Designing a nanobody against a Paraburkholderia YozE family protein

This site poses a mixed chemical problem. The target, a YozE family protein from Paraburkholderia (possibly just one domain of it), presents a strand with backbone groups available for hydrogen bonding, a greasy loop carrying a tryptophan, and polar and charged groups on nearby helices. A binder has to cover the hydrophobic parts while leaving the polar ones with partners. All structures and outcomes here are computer predictions of binding, not measurements.

The target sequence is: MSVNMVISFQTWIRTQTERDDPVGRLARDVSVDDRAPEGIWKANWLDYLMLRNASLVAMAAFEEAWREYRVLFLDKYR

The starting nanobody is: QVQLQESGGGLVQPGGSLTLSCAASGYTFSLYETGWFRQAPGKENEGVAAINLKSGSTTYADSVKGRFTISRDNAKDTVYLRMNSLKPEDTAIYYCASLRRGSVGDFIEVYWGQGTQVTVSS

Predicted structure:
């Protein structure tokens, strides 16, 4: 069996707040919301964003951010 | 420290059902969430379902909502994924993963099983 030490998407996205793109804007919005999901499950984030009535632009930014996060932290360790 | 063992995979016809099990052993007290990922050849790893081991709260990927049910038996340190109305698109290796908060910073320890094959075919 194996174990990975990872950071959550919430932790990672909060390091992206200085980006000059839609992911940076998402990062800044998430960083001020204590209700943001923890853990490693994309579905929790999709539910959270839907509850906040996220725009199509925000959803696209999330999909791009999630792709980057997955490559960095989840796909490497299986 | 923690070991996960998946079981319950196999070959089933479309429309059929399977139940996967993820049994945890070792130091399991501090695990707080367990879930399932799946990966089909040539496709991205997809989170399927997860359950919070303390609260019982669940989440599901849209692709499986209404067909799959995740549940827990904390006395046996086991999490189940009941899969109904199976489709060829559900064919994948299914991996369970359990989470523990790390002792340093915001790290999460993710423990992985070795996977169990589910094949849905005529």
């Amino acid at each position: 069996m194996s174990v990975n030490m990872v950071i959550s998407f919430q932790t990672w996205i909060r390091t992206q707040t200085e980006r000059d793109d839609p992911v940076g804007r998402l990062a800044r919005d998430v960083s001020v919301d204590d209700r943001a999901p923890e853990g490693i499950w994309k579905a929790n984030w999709l539910d959270y964003l839907m509850l906040r009535n996220a725009s199509l632009v925000a959803m696209a930014a999330f999909e791009e951010a999630w792709r980057e996060y997955r490559v960095l932290f989840l796909d490497k360790y299986r | 420290q923690v070991q996960l063992q998946e079981s319950g995979g196999g070959l089933v016809q479309p429309g059929g059902s399977l139940t996967l099990s993820c049994a945890a052993s070792g130091y399991t007290f501090s695990l707080y969430e367990t879930g399932w990922f799946r990966q089909a050849p040539g496709k991205e790893n997809e989170g399927v379902a997860a359950i919070n081991l303390k609260s019982g709260s669940t989440t599901y990927a849209d692709s499986v909502k209404g067909r799959f049910t995740i549940s827990r038996d904390n006395a046996k340190d086991t999490v189940y994924l009941r899969m109904n109305s199976l489709k060829p698109e559900d064919t994948a290796i299914y991996y369970c993963a359990s989470l523990r908060r790390g002792s340093v910073g915001d790290f999460i320890e993710v423990y992985w099983g070795q996977g169990t094959q589910v094949t849905v075919s005529s």

Numbering runs sequentially along each chain, without an antibody scheme. At the start, the binder's CDR3 pairs with the target's strand, through backbone hydrogen bonds from Ile108 to target Val6 and from Val110 to target Asn4. Binder Glu33, Phe37 and Ala50 gather around target Trp41, while binder Glu44 forms a salt bridge with target Arg70. Every mutation below is in the binder, and the starting design is the first running best.

The Gly35Gln + Leu99Ile + Tyr111Thr variant is thought to leave the binder far less able to bind. Gly35 in CDR1 originally grazes target Trp41, while in CDR3 Leu99 rests on target Ile40 and Tyr111 on target Val3. The variant cannot be placed reliably, so its new contacts are unknown, though glutamine may need room that glycine leaves free.

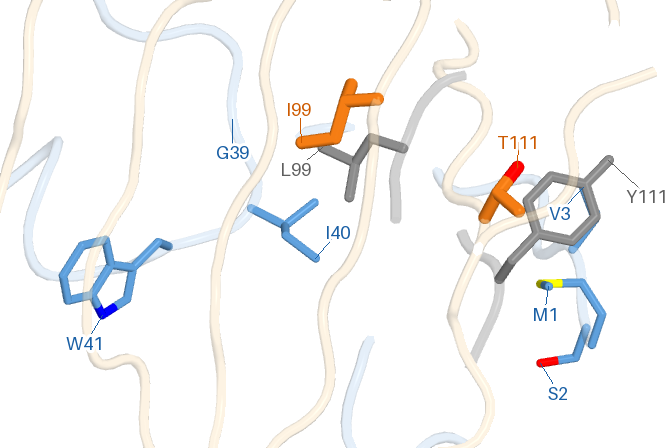
Tyr111Thr and Leu99Ile near target Val3, Ile40 and Trp41, with old side chains gray, new ones orange and target residues blue. These views use one predicted model apiece and draw its polar contacts as dashes; a bond that most other predictions lack is treated as absent in the text.

Tyr32Asp + Thr59Gln + Phe107Val is predicted to strongly disfavor binding. Before the change, Tyr32 in CDR1 brushes target Gly39, Thr59 in CDR2 hydrogen-bonds to target Asn44 and Asp47, and Phe107 in CDR3 covers target Met5, Val6 and Ile7. No trustworthy complex emerges. Valine may be too short to cover that stretch, and glutamine too long for those polar partners.

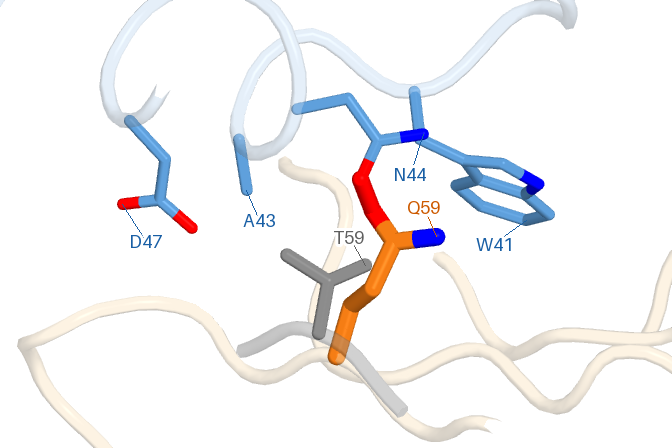
Thr59Gln beside target Ala43, Asn44 and Asp47.

Leu99Phe + Ile108Val likely makes a much looser binder than the running best. Both positions stay hydrophobic, but the side chain against target Ile40 grows and the one against target Ser8 and Gly39 shrinks. The binding geometry becomes uncertain, perhaps because shape matters here as well as greasiness.

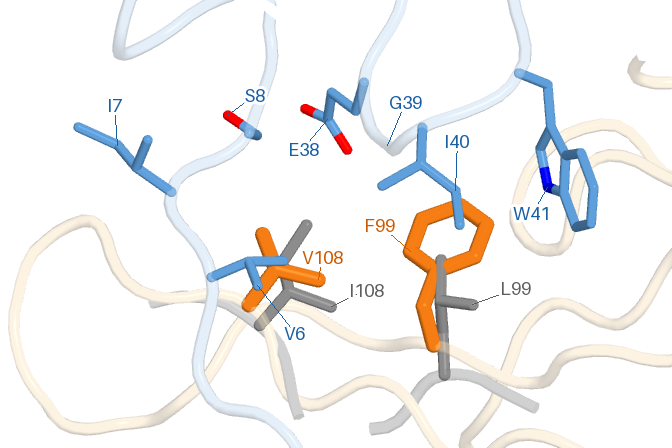
Ile108Val and Leu99Phe near target Val6, Ser8 and Ile40.

With Ala50Met + Phe107Met + Val110Leu, the binder is predicted to outperform the running best, and it takes that place. Met50 in CDR2 still meets target Trp41, Met107 still covers target Met5 to Ile7, and Leu110 keeps the backbone bond to target Asn4 and the packing on target Val6 and Ile40. Binder Leu4, Leu99 and Ile108 gain contacts with target Met1, Trp41 and Val6 respectively, while binder Glu33 stops packing against the tryptophan. Longer or more flexible side chains plausibly fill the same surfaces better, though no one mutation can take the credit.

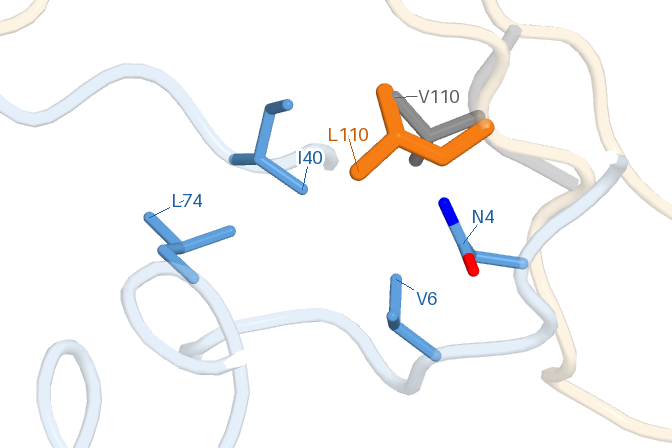
Val110Leu among target Asn4, Val6, Ile40 and Leu74.

The Met50Ile + Asp106Leu + Glu109Gln variant is expected to be much less able to bind. It alters the side chains lying on target Trp41, Thr11 and Met5, in that order, and its placement is unreliable. Branched isoleucine may fit the tryptophan less well than methionine, but CDR3 also loses two negative charges.

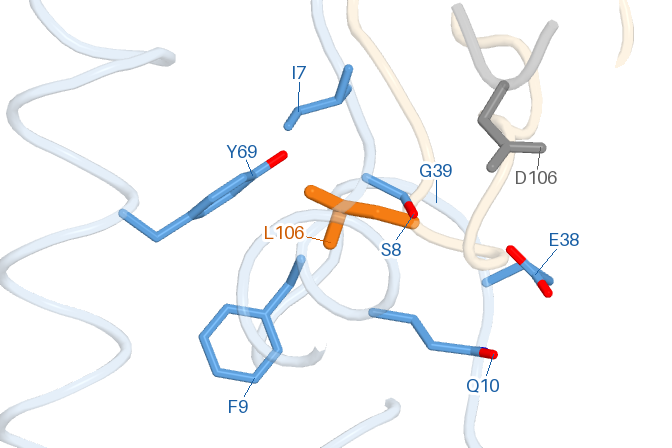
Asp106Leu, laid onto the earlier design's pose, near target Ser8, Gln10 and Glu38.

Thr59Asp + Glu109Met + Tyr111Met heavily disfavors binding in the prediction. Thr59 currently touches target Ala43 and hydrogen-bonds to target Asn44, while Glu109 and Tyr111 cover target Met5, Val3 and Met1. There is no dependable new structure, but aspartate at 59 could be repelled by target Asp47.

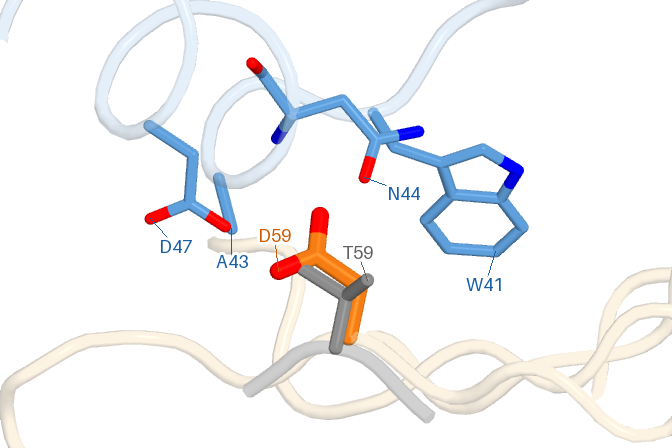
Thr59Asp, laid onto the earlier design's pose, beside target Asn44 and Asp47.

Gly35Asn + Leu110Phe likely loosens binding a great deal. Both add bulk, one beside target Trp41 and the other where leucine nestles against target Val6 and Ile40. Crowding is a reasonable guess, although the complex is too uncertain to show it.

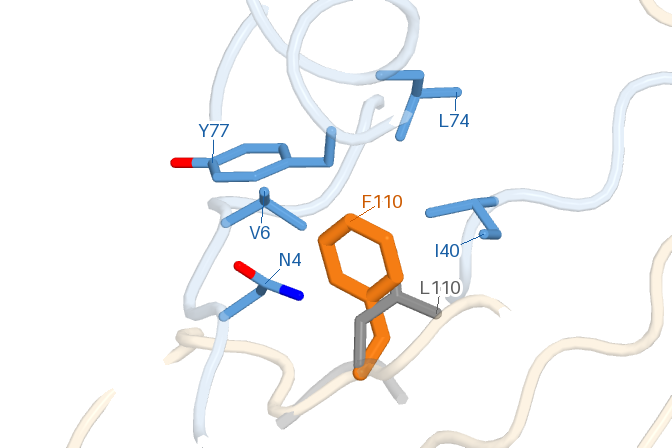
Leu110Phe near target Val6, Ile40 and Leu74.

Given Met50Trp + Leu110Gln, the binder is computed to fall far short of the running best, again without a credible docked structure. A large rigid ring replaces the flexible chain on target Trp41, and a polar amide replaces the leucine on target Val6 and Ile40, where it would probably lack hydrogen-bond partners.

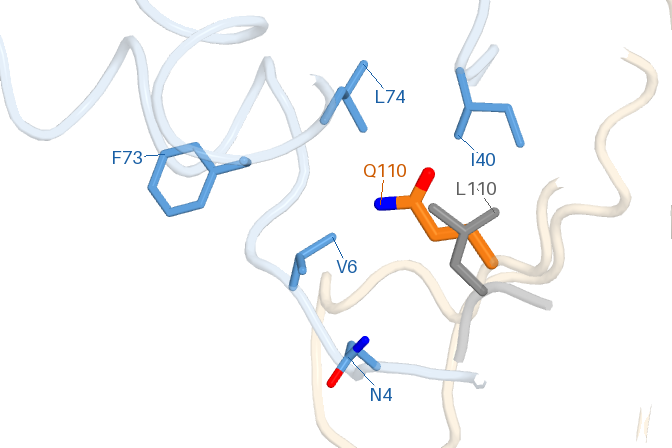
Leu110Gln near target Val6, Ile40 and Phe73.

The Thr34Ser + Val104Ile variant is thought to leave the binder far better able to bind, and becomes the running best. Neither original residue, in CDR1 and CDR3 respectively, touches the target consistently. Ser34 now just brushes target Trp41, and Ile104 still has no steady partner. Binder Glu33 regains its packing on that tryptophan, while binder Leu99 loses it and binder Leu4 leaves target Met1. These contacts do not explain so large a gain, which may come from the loops settling differently.

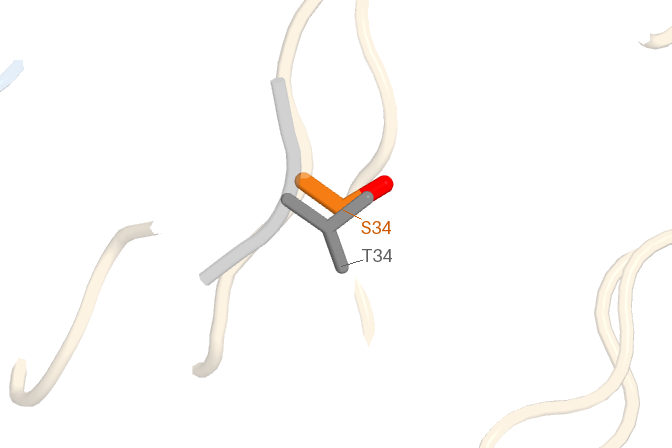
Thr34Ser, with no target residue close enough to be drawn.

Asp106Leu + Ile108Phe + Leu110Ile is predicted to weigh strongly against binding. Leu106 still touches target Thr11, and both backbone bonds to the target's Asn4 and Val6 survive. Phe108, however, packs against target Ile7 instead of Val6, and binder Thr59 no longer packs on target Asn44. Ile110 keeps leucine's partners. Strand pairing alone is apparently not enough.

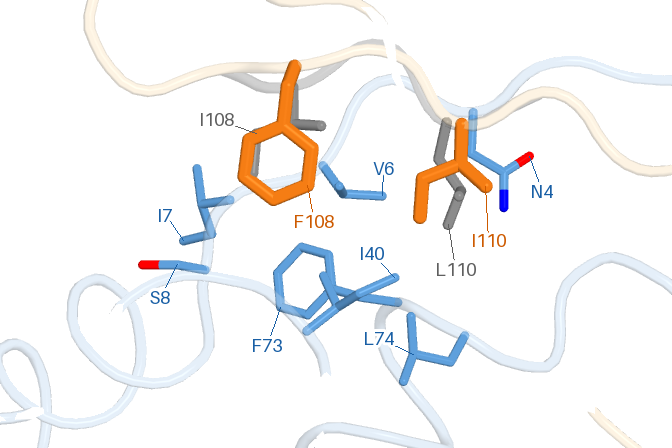
Leu110Ile and Ile108Phe along target Asn4, Val6, Ile7 and Ser8.

Ser34Thr + Leu110Phe likely gives a much looser binder, with no well-defined complex. Threonine at 34, near target Trp41, docked convincingly in earlier designs, whereas both variants carrying Phe110 lose their placement. That suggests the ring is too big for the space by target Val6 and Ile40, although undoing Ser34 may cost something too.

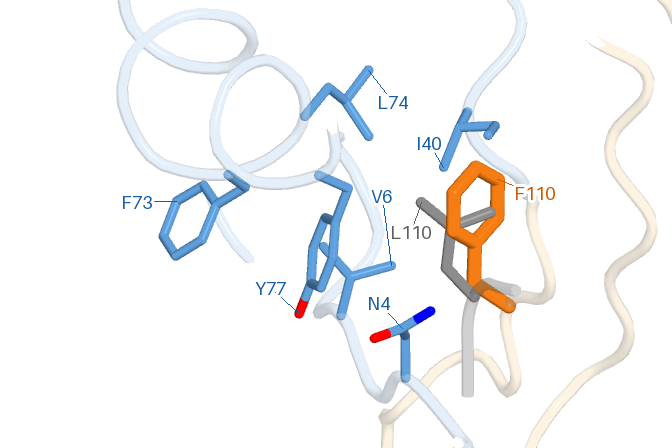
Leu110Phe among target Val6, Ile40, Phe73 and Leu74.

With Asp106Gly + Leu110Ile, the binder is expected to underperform the running best by a wide margin. Gly106 trades the contact with target Thr11 for a backbone bond to target Ser8. Ile110 holds target Asn4 and Val6 but loses Ile40. Binder Ile108 also stops packing on target Val6, and binder Asn45 loses its bond to the backbone of target Leu74. The new bond seems not to repay these losses. Both Ile110 variants also replace Asp106, so the two effects cannot be separated.

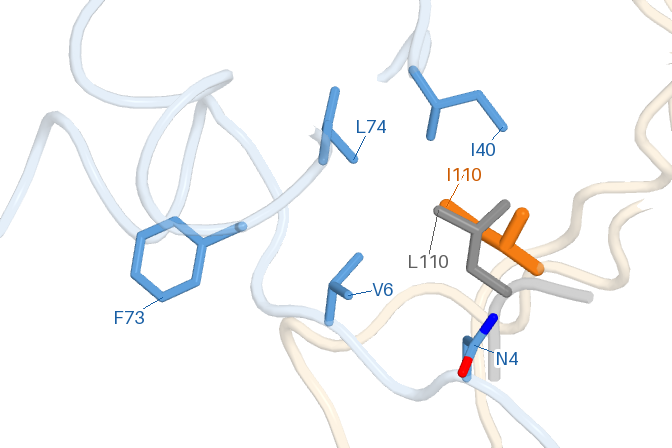
Leu110Ile near target Asn4, Val6 and Ile40.

The Gly35Tyr + Met107Tyr variant is modelled as far less able to bind. Tyr35 packs against target Ile40 and Trp41 and hydrogen-bonds to the former's backbone, and Tyr107 adds target Ile7 to Met5 and Val6. Binder Thr59 reaches the tryptophan, and binder Arg101 forms a salt bridge with target Glu38. Yet binder Glu33 and Phe37 both lose target Trp41, including Glu33's hydrogen bond. Tyr35 appears to gain its contacts by displacing better ones.

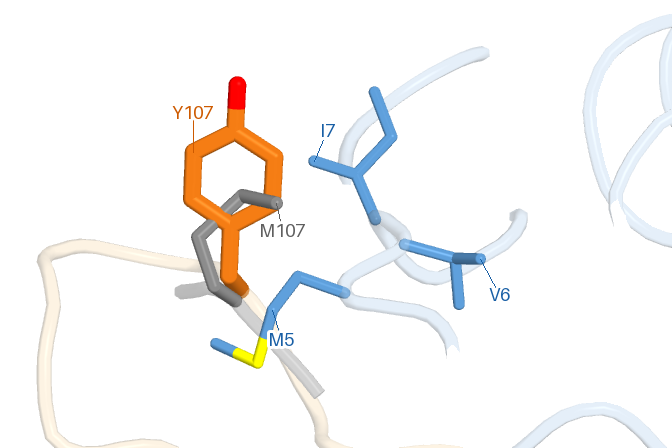
Met107Tyr over target Met5, Val6 and Ile7.

Leu99Met + Met107Glu sharply disfavors predicted binding, and the binder finds no convincing position. The first changes the shape resting on target Ile40. The second puts a charge against target Met5 and Val6, which is probably costly on so nonpolar a surface.

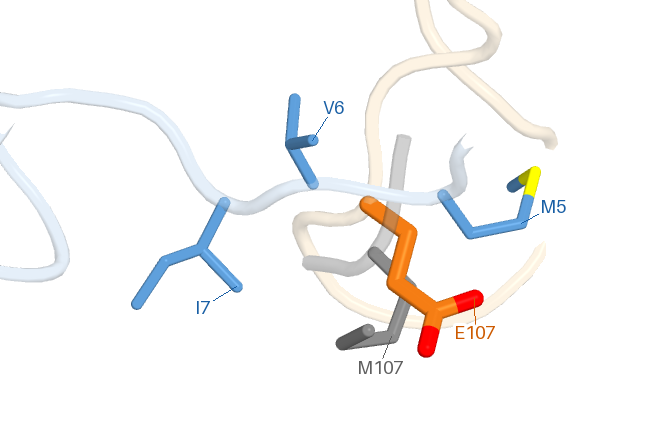
Met107Glu beside target Met5, Val6 and Ile7.

Glu33Asp + Leu99Phe + Ile108Val likely leaves a far looser binder, whose contacts cannot be read reliably. Aspartate may be too short to keep Glu33's hydrogen bond to target Trp41. However, the other two mutations, facing target Ile40 and Val6, already fared badly without it.

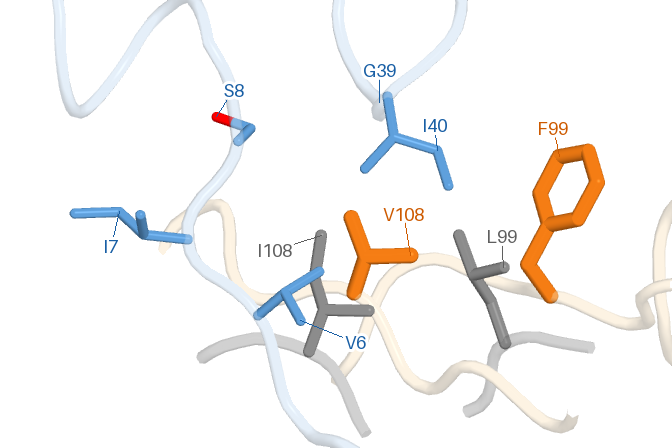
Ile108Val and Leu99Phe near target Val6, Gly39 and Ile40.

With Met50Leu + Tyr111Leu, the binder is predicted to trail the running best badly. The residues on target Trp41 and Val3 remain hydrophobic, yet the docking becomes doubtful. Leucine may lack methionine's reach in one place or tyrosine's broad face in the other.

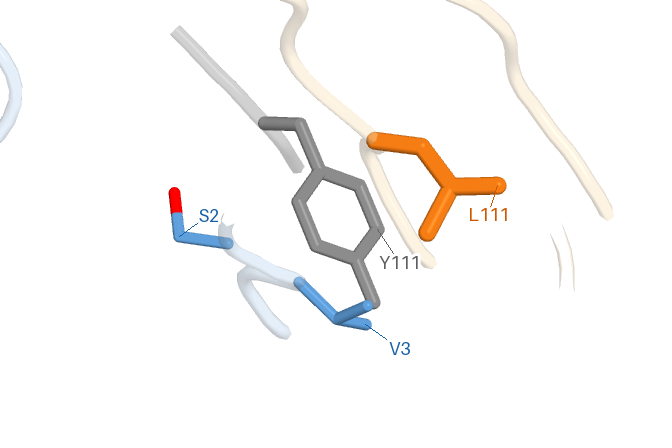
Tyr111Leu beside target Ser2 and Val3.

The Lys54Arg + Thr59Asn + Arg101Lys variant is thought to leave the binder better able to bind, and becomes the running best. Positions 54 in CDR2 and 101 in CDR3 keep their charge and have no steady target contact before or after. Asn59 gives up packing on target Asn44 but hydrogen-bonds to it and to target Asp47, while still touching target Ala43. Binder Phe37 gains target Leu74, and binder Glu33 keeps only its hydrogen bond to target Trp41. A short neutral amide plausibly suits this polar patch, though it is not tested alone.

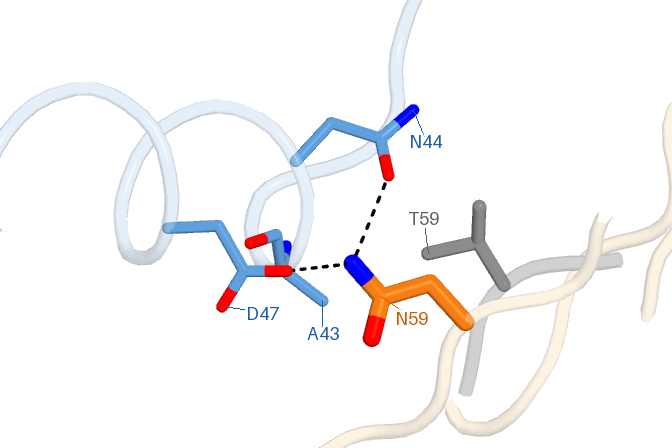
Thr59Asn beside target Ala43, Asn44 and Asp47.

That variant is the best overall, with a confidently modelled interface and predicted binding far better than at the start. It carries Thr34Ser + Ala50Met + Lys54Arg + Thr59Asn + Arg101Lys + Val104Ile + Phe107Met + Val110Leu.

Its sequence is: QVQLQESGGGLVQPGGSLTLSCAASGYTFSLYESGWFRQAPGKENEGVAMINLRSGSTNYADSVKGRFTISRDNAKDTVYLRMNSLKPEDTAIYYCASLRKGSIGDMIELYWGQGTQVTVSS

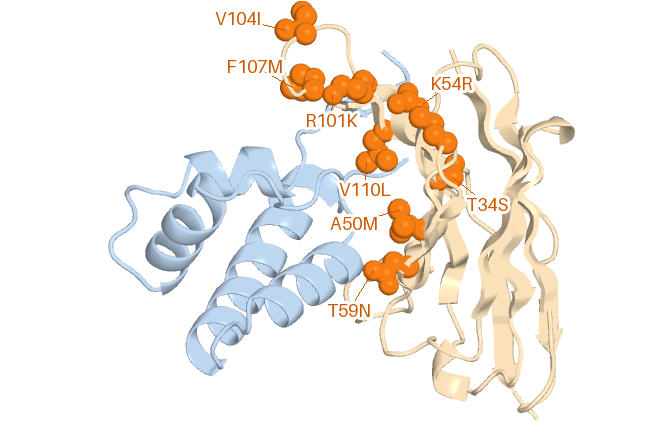
The whole final complex, with the target pale blue, the binder pale orange and the side chains that differ from the start as orange spheres.

The predictions favor a CDR3 that pairs with the backbone of target Asn4 and Val6 and covers the strand with moderately sized hydrophobic side chains: Met107, Ile108 and Leu110, with Tyr111 on target Val3. Around target Ile40 and Trp41 they favor the binder's Leu99, Phe37, flexible Met50 and hydrogen-bonding Glu33, with glycine at 35 and serine at 34, the latter seen to help only alongside Ile104. Target Asn44 and Asp47 suit a short neutral hydrogen-bonding residue at binder position 59, and the salt bridge from binder Glu44 to target Arg70 persists.

Since mutations always come in groups, the cautions are inferences. The predictions argue against bulk at binder position 35, negative charge at 59 or 107, aromatic, polar or beta-branched replacements for Leu110, and replacing Leu99 or Asp106. They reward a good fit on the strand and tryptophan more than added contacts.